# Substitutions in a minibinder against a bacterial response regulator

Target, a bacterial response regulator: MAPKVLIVEDTPLNMELAKDILEVAGFEVLAAVDAAQCFAILADHRPDLILMDVQLPGKDGLQITRELRANPETQDLTIVAMTAYAMVEDERRIKEAGCDGYLTKPIQTRMLAKQVASLLNRKREGASRVPEQDGRAS

Starting design, an 81-residue minibinder: SEFERKEAERRRALAEVERLGPTPQQAQLVSQHVEWLRQAKERARRSGREADKAEALEVLKRLLPFLARVISMIRARKAAQ

The predicted pose of the binder on its target:
Amino acid sequence: MAPKVLIVEDTPLNMELAKDILEVAGFEVLAAVDAAQCFAILADHRPDLILMDVQLPGKDGLQITRELRANPETQDLTIVAMTAYAMVEDERRIKEAGCDGYLTKPIQTRMLAKQVASLLNRKREGASRVPEQDGRAS
Amino acid sequence: SEFERKEAERRRALAEVERLGPTPQQAQLVSQHVEWLRQAKERARRSGREADKAEALEVLKRLLPFLARVISMIRARKAAQ
């Protein structure tokens, strides 16, 4: 079965670009524009990975991540932050919220599908997690 | 061919986006999607494989509605002014 990715992103063109890239690469994509849609989708689906935009209006992506980690039904989901900022402080906050890694925005069209596939493989291969940033090896 | 016909459509749509005046964010995302098409076309050219040619066509087919959406958003913004 195709790997399933939930994208949580409020900006329509950002969402469409990421969805297009992943679907062409063979992923099944679910889309949520806010926390409410994210939780509603998770009630009926179990994605293999969540791409979580950190900068969401209202409840931000790190807050959503903390709530998912606090819920036994979703605490083990793979969650990868999407962020405009990847300073050391941002990396710490992302890790502390419980994200398994992060990708920087603007998304790198050449690399997005490879980055997602790589993050999925690391989760399936081991218990230990190593957050990765933009410059990861392919 | 289907690819050549859609590529001509894409060039016209991109010119229309530029004429109408995208926001900087819209221009950036258009540029990223166009770059994705360029990369797919180059892979198909270098490999000659039918799978890579099919992928380039699929990218082009997704870029067309993306550009149509950008055009629609620009026109809606101007109509509201």

The site on the target comprised a helical face running from Pro12 to Val24, together with the loop residues Thr11, Pro106, Ile107, Thr109 and Arg110. Its hydrophobic side chains included Leu13, Leu17, Ile21 and Val24, bordered by the acidic Glu16, Asp20 and Glu23. The binder approached this surface with its second and third helices.

All structures and binding outcomes here were computed from models of the interface, and none was measured. Each mutant was made from the running best, initially the starting design, and compared with it.

## 1. Q26F, F66M and M73S

Binder residues Gln26 (helix 2), Phe66 and Met73 (both helix 3) all lay against the target's Leu13, and Phe66 also reached Glu16 and Leu17. In the Q26F/F66M/M73S mutant, predicted recognition of the target was far poorer than in the running best. No reliable bound arrangement emerged. Changing so much of the cover over Leu13 may have disrupted it, but no single substitution could be blamed.

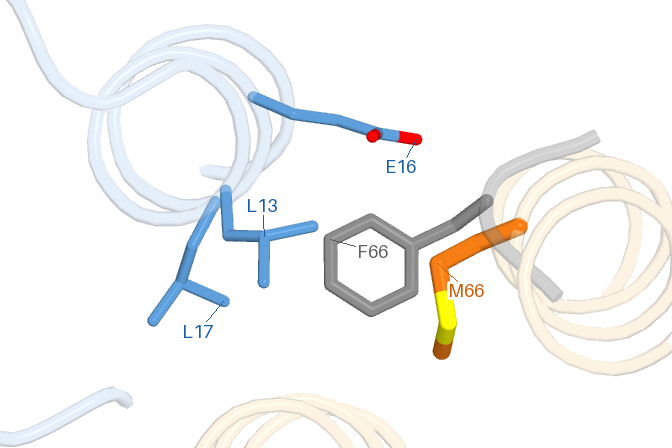
F66M is shown near target Leu13, Glu16 and Leu17, with the old side chain in gray, the new one in orange and target residues in blue. Dashes in these pictures mark polar contacts in a single prediction; a bond that most other predictions lack is treated as absent in the text.

## 2. R62G

The binder's Arg62, in helix 3, rested on target Asp20 and Val24 and formed salt bridges with Asp20 and Glu23. The R62G mutant was predicted to be a much worse binder than the running best. It could not be placed on the target with confidence. Glycine offers neither charge nor side-chain packing, and it may also have destabilized the helix.

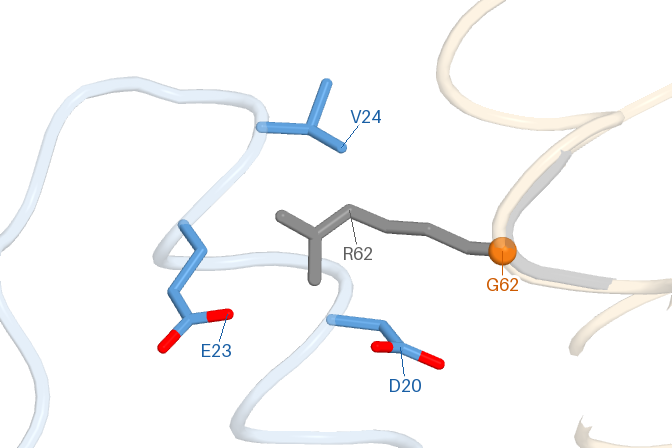
R62G is shown near target Asp20, Glu23 and Val24, with the mutant laid onto the earlier design's pose.

## 3. V59E

Val59, in binder helix 3, only grazed the target's Val24. Introducing V59E sharply lowered the predicted affinity, and the model gave no dependable complex. So light a contact did not explain the loss. Possibly a carboxylate was poorly tolerated beside hydrophobic Val24 and near the target's acidic residues.

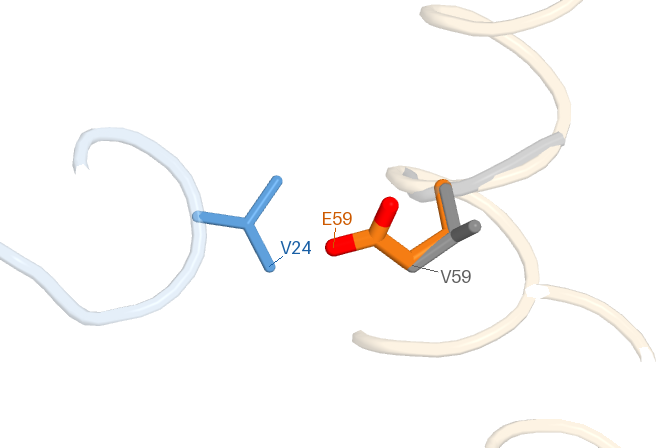
V59E is shown near target Val24, with the mutant laid onto the earlier design's pose.

## 4. Q39E

Gln39, in binder helix 2, lay against Arg110 in the target's loop. In the Q39E mutant, predicted recognition was improved over the running best. Glu39 kept that contact and added a salt bridge to Arg110. The gain probably came from supplying a complementary charge with almost no change in shape. Q39E was carried forward into the new running best.

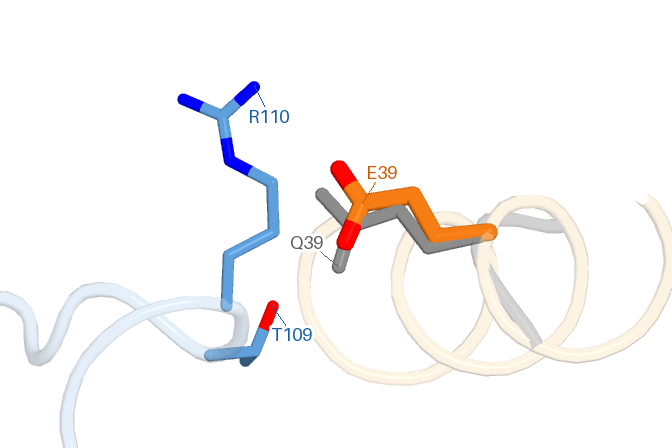
Q39E is shown near target Thr109 and Arg110.

## 5. V70Q

Val70, in binder helix 3, sat against the target's Leu13. The V70Q mutant was modelled as a far worse binder than the running best. Gln70 merely brushed Leu13 and Glu16. Binder Phe66 lost Leu13 and Leu17, and Arg69 lost Leu13, although Leu29 gained contact with Leu17 and Glu39 a hydrogen bond to Thr109. The longer, polar side chain appeared to disturb how helix 3 seated on Leu13.

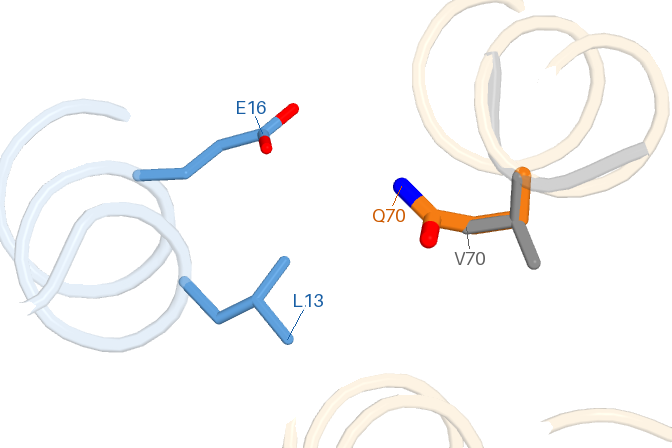
V70Q is shown near target Leu13 and Glu16, with the old binder laid onto the new pose.

## 6. W36L

The binder's Trp36, in helix 2, spanned target Asp20, Ile21, Val24 and Thr109. Introducing W36L greatly reduced the computed affinity. Leu36 retained Ile21 and Thr109 but no longer reached Asp20 or Val24. Elsewhere, binder Gln32 gained a backbone hydrogen bond to Thr109, His33 settled against Asp20, and Val59 met Val24 while Glu58 left it. These adjustments apparently could not replace the coverage of a broad aromatic ring.

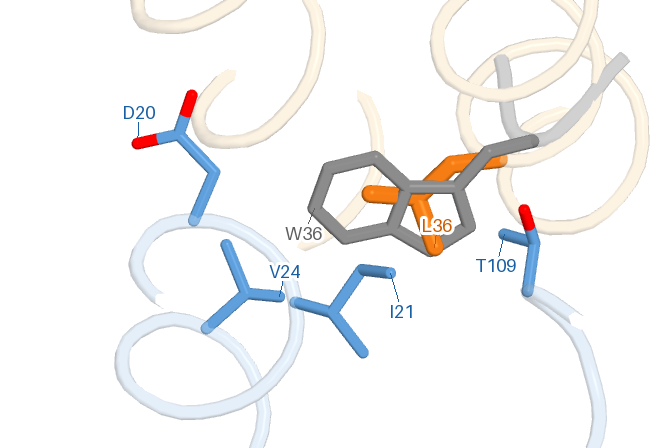
W36L is shown near target Asp20, Ile21, Val24 and Thr109.

## 7. M73V

Met73, in binder helix 3, contacted the target's Leu13. In the M73V mutant, predicted recognition was poorer than in the running best. Val73 made no persistent contact with the target, and binder Glu58 lost its contact with Val24. Valine was probably too short to reach Leu13 from this position.

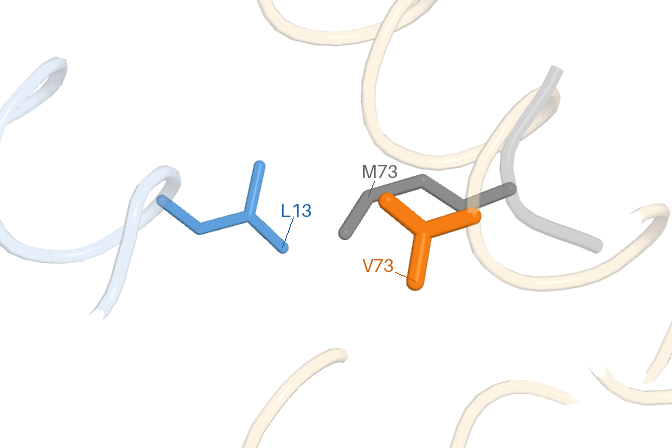
M73V is shown near target Leu13.

## 8. R69H

Arg69, in binder helix 3, leaned on target Leu13 and formed a salt bridge with Glu16. The R69H mutant was predicted to be about as good a binder as the running best. His69 lay against both residues and hydrogen-bonded to Glu16, which seemed an adequate substitute for the salt bridge. Binder Glu58 again left Val24, with no evident net cost. The running best kept Arg69.

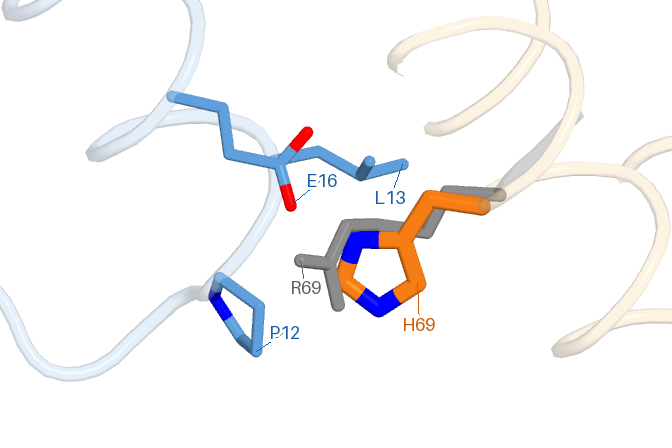
R69H is shown near target Pro12, Leu13 and Glu16.

## 9. W36Y, R62W and F66W

Binder Trp36 covered target Asp20, Ile21, Val24 and Thr109, Arg62 engaged Asp20, Glu23 and Val24, and Phe66 lay over Leu13, Glu16 and Leu17. Introducing W36Y, R62W and F66W together lowered the predicted affinity severely. No trustworthy complex was obtained. Losing the arginine could have been sufficient, given R62G, but crowding by the new tryptophans was also possible. The effect of Tyr36 alone remained unknown.

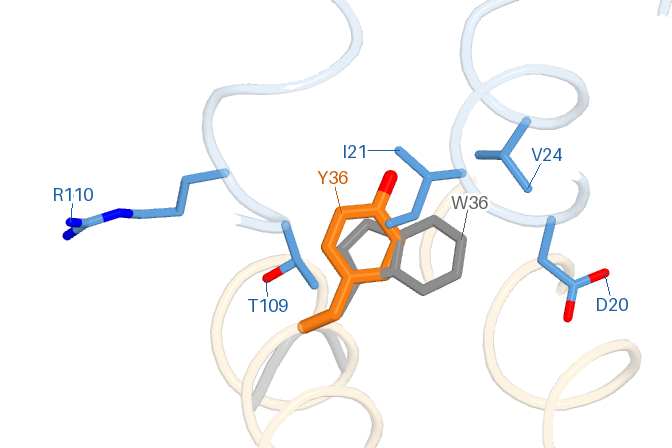
W36Y is shown near target Asp20, Ile21, Val24, Thr109 and Arg110, with the mutant laid onto the earlier design's pose.

## 10. R62S

This substitution placed a small polar residue at binder position 62, where arginine had paired with target Asp20 and Glu23 and rested on Val24. In the R62S mutant, modelled recognition was far poorer than in the running best. Ser62 touched only Asp20, and the salt bridges were gone. Together with R62G, this suggested that the position needed arginine's reach and positive charge.

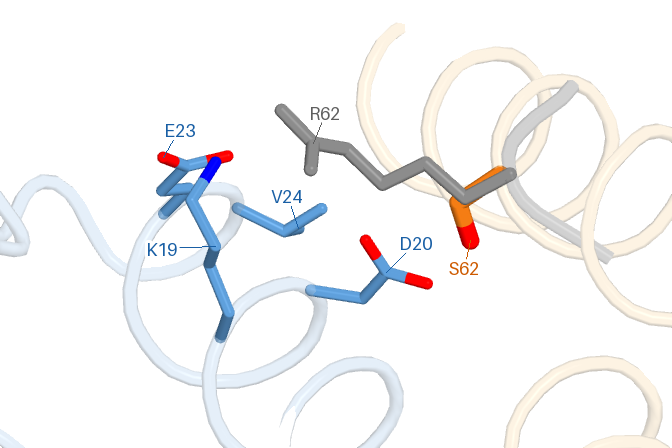
R62S is shown near target Lys19, Asp20, Glu23 and Val24.

## 11. E39D, P65V and V70Q

Binder Glu39 formed a salt bridge with target Arg110, Pro65 in helix 3 skimmed Glu16, and Val70 sat against Leu13. The E39D/P65V/V70Q mutant was predicted to be a much worse binder than the running best. Asp39 preserved the salt bridge and Val65 stayed marginal to Glu16, while Gln70 scarcely met Leu13. Binder Phe66 lost Leu17, Arg69 lost Leu13 and Glu58 lost Val24. The resemblance to V70Q alone made that substitution the likely cause, leaving the other two untested individually.

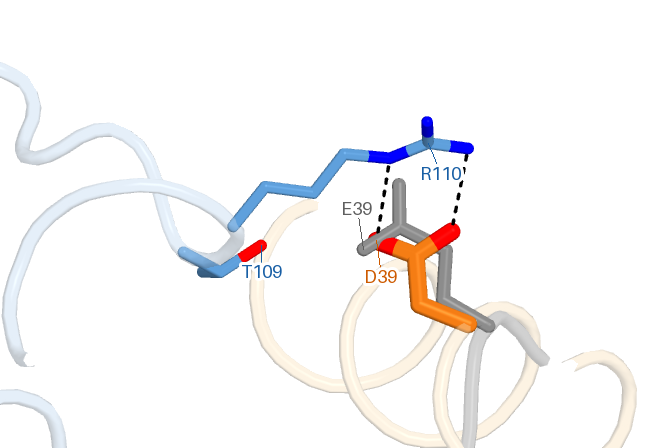
E39D is shown near target Thr109 and Arg110.

## 12. R62E

R62E reversed the charge of the binder's Arg62, the salt-bridge partner of target Asp20 and Glu23. Introducing it cut the expected affinity steeply, and the mutant had no well-defined position on the target. Glutamate could not restore the salt bridges and was probably repelled by the same acidic residues.

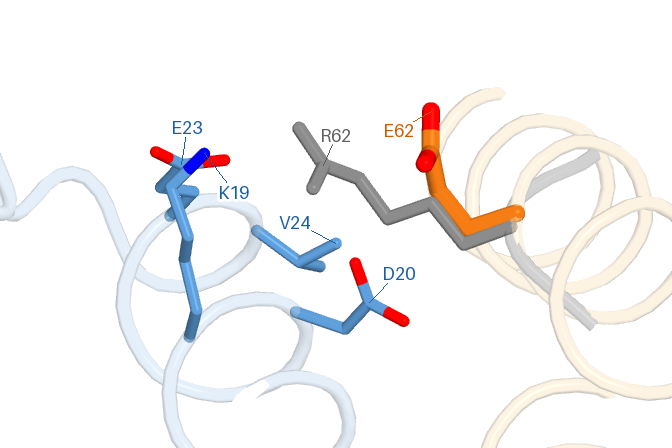
R62E is shown near target Lys19, Asp20, Glu23 and Val24, with the mutant laid onto the earlier design's pose.

## 13. H33Y

His33, in binder helix 2, contacted target Leu17 and hydrogen-bonded to Asp20. In the H33Y mutant, predicted recognition was improved over the running best. Tyr33 kept both interactions and also packed against Asp20, although binder Phe66 lost Leu17 and Glu58 lost Val24. The larger ring probably filled this space better while still offering a hydrogen-bond donor. H33Y joined Q39E in the running best.

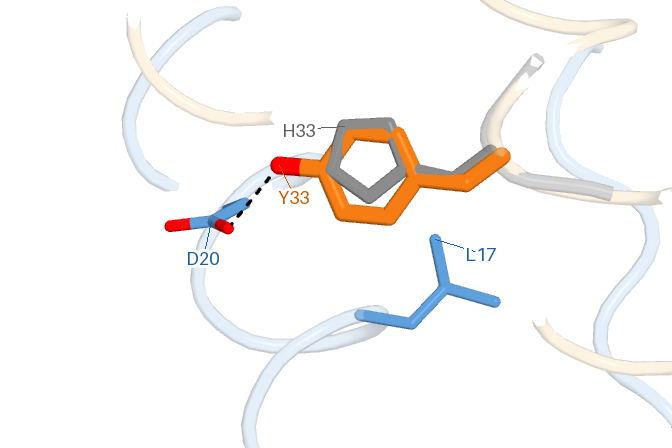
H33Y is shown near target Leu17 and Asp20.

## 14. L29I, W36F and V70A

Binder Leu29, in helix 2, contacted target Leu13 and Asn14, Trp36 spanned Asp20, Ile21, Val24 and Thr109, and Val70 met Leu13. The L29I/W36F/V70A mutant was computed to be a better binder than the running best. Ile29 added Leu17 to its contacts, Phe36 kept all of tryptophan's partners, and Ala70 still touched Leu13. Binder Gln26 gained contact with Leu13, and Glu39 gained hydrogen bonds to Thr109 and the Arg110 backbone. Smaller nonpolar side chains may have let the binder settle more closely, but the individual contributions were not separated. All three substitutions were carried forward.

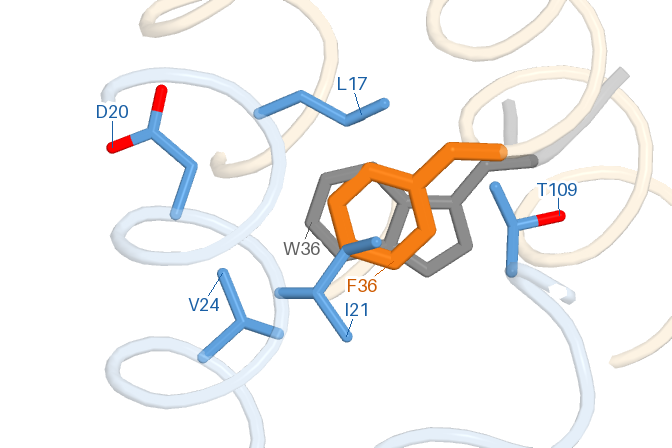
W36F is shown near target Leu17, Asp20, Ile21, Val24 and Thr109.

## 15. E35Q

Glu35, in binder helix 2, made only glancing contact with target Thr109. Introducing E35Q left the predicted affinity about the same. Gln35 was equally peripheral, which suggested that the charge here mattered little. The running best kept Glu35.

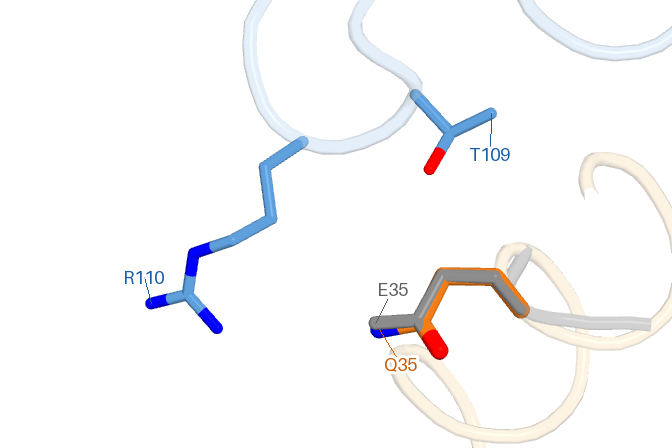
E35Q is shown near target Thr109 and Arg110.

## 16. Y33K

The binder's Tyr33 lay against target Leu17 and Asp20 and hydrogen-bonded to the latter. In the Y33K mutant, predicted recognition was poorer than in the running best. Lys33 touched the same residues and formed a salt bridge with Asp20, while binder Glu39 lost its hydrogen bond to the Arg110 backbone. A flexible chain probably covered Leu17 less well than a ring, and the added charge did not compensate.

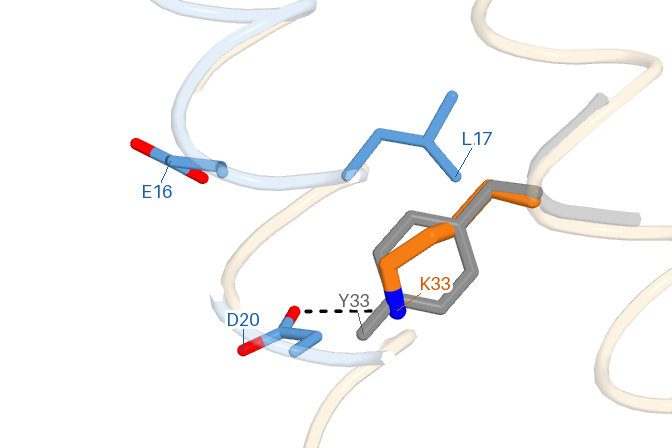
Y33K is shown near target Glu16, Leu17 and Asp20.

## The final design and what the target favors

The best design overall came from mutant 14 and carried L29I, H33Y, W36F, Q39E and V70A. It was predicted to bind far better than the starting design, and its interface was modelled with confidence.

Final design: SEFERKEAERRRALAEVERLGPTPQQAQIVSQYVEFLREAKERARRSGREADKAEALEVLKRLLPFLARAISMIRARKAAQ

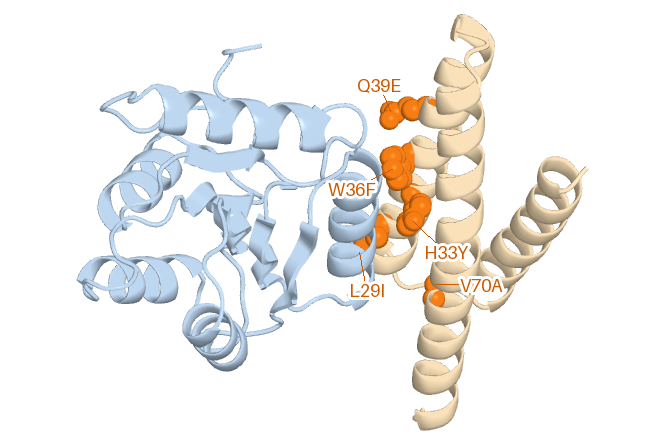
The whole final complex is shown with the target in pale blue, the binder in pale orange and the side chains that differ from the start as orange spheres.

The predictions favored a binder that covered the target's hydrophobic strip and matched the charges along its edges. On binder helix 2, that meant an aromatic hydrogen-bond donor at 33 for Leu17 and Asp20, with tyrosine preferred to histidine or lysine. It also meant an aromatic ring at 36 over Ile21 and Val24, and glutamate at 39 opposite Arg110. In the final design, binder Ile29 lay over Leu13, Asn14 and Leu17, and Gln32 hydrogen-bonded to the Ile107 backbone.

On binder helix 3, the predictions favored arginine at 62 for Asp20 and Glu23, since every mutant lacking it fared far worse. Around the target's Leu13, they supported a small nonpolar residue at 70 and the long reach of methionine at 73, alongside Phe66, which was never changed alone. Position 69 accepted arginine or histidine as a partner for Glu16, and position 35 accepted glutamate or glutamine. The changes to avoid, by these predictions, were replacing Arg62, shortening Met73, and placing leucine at 36, glutamate at 59 or glutamine at 70.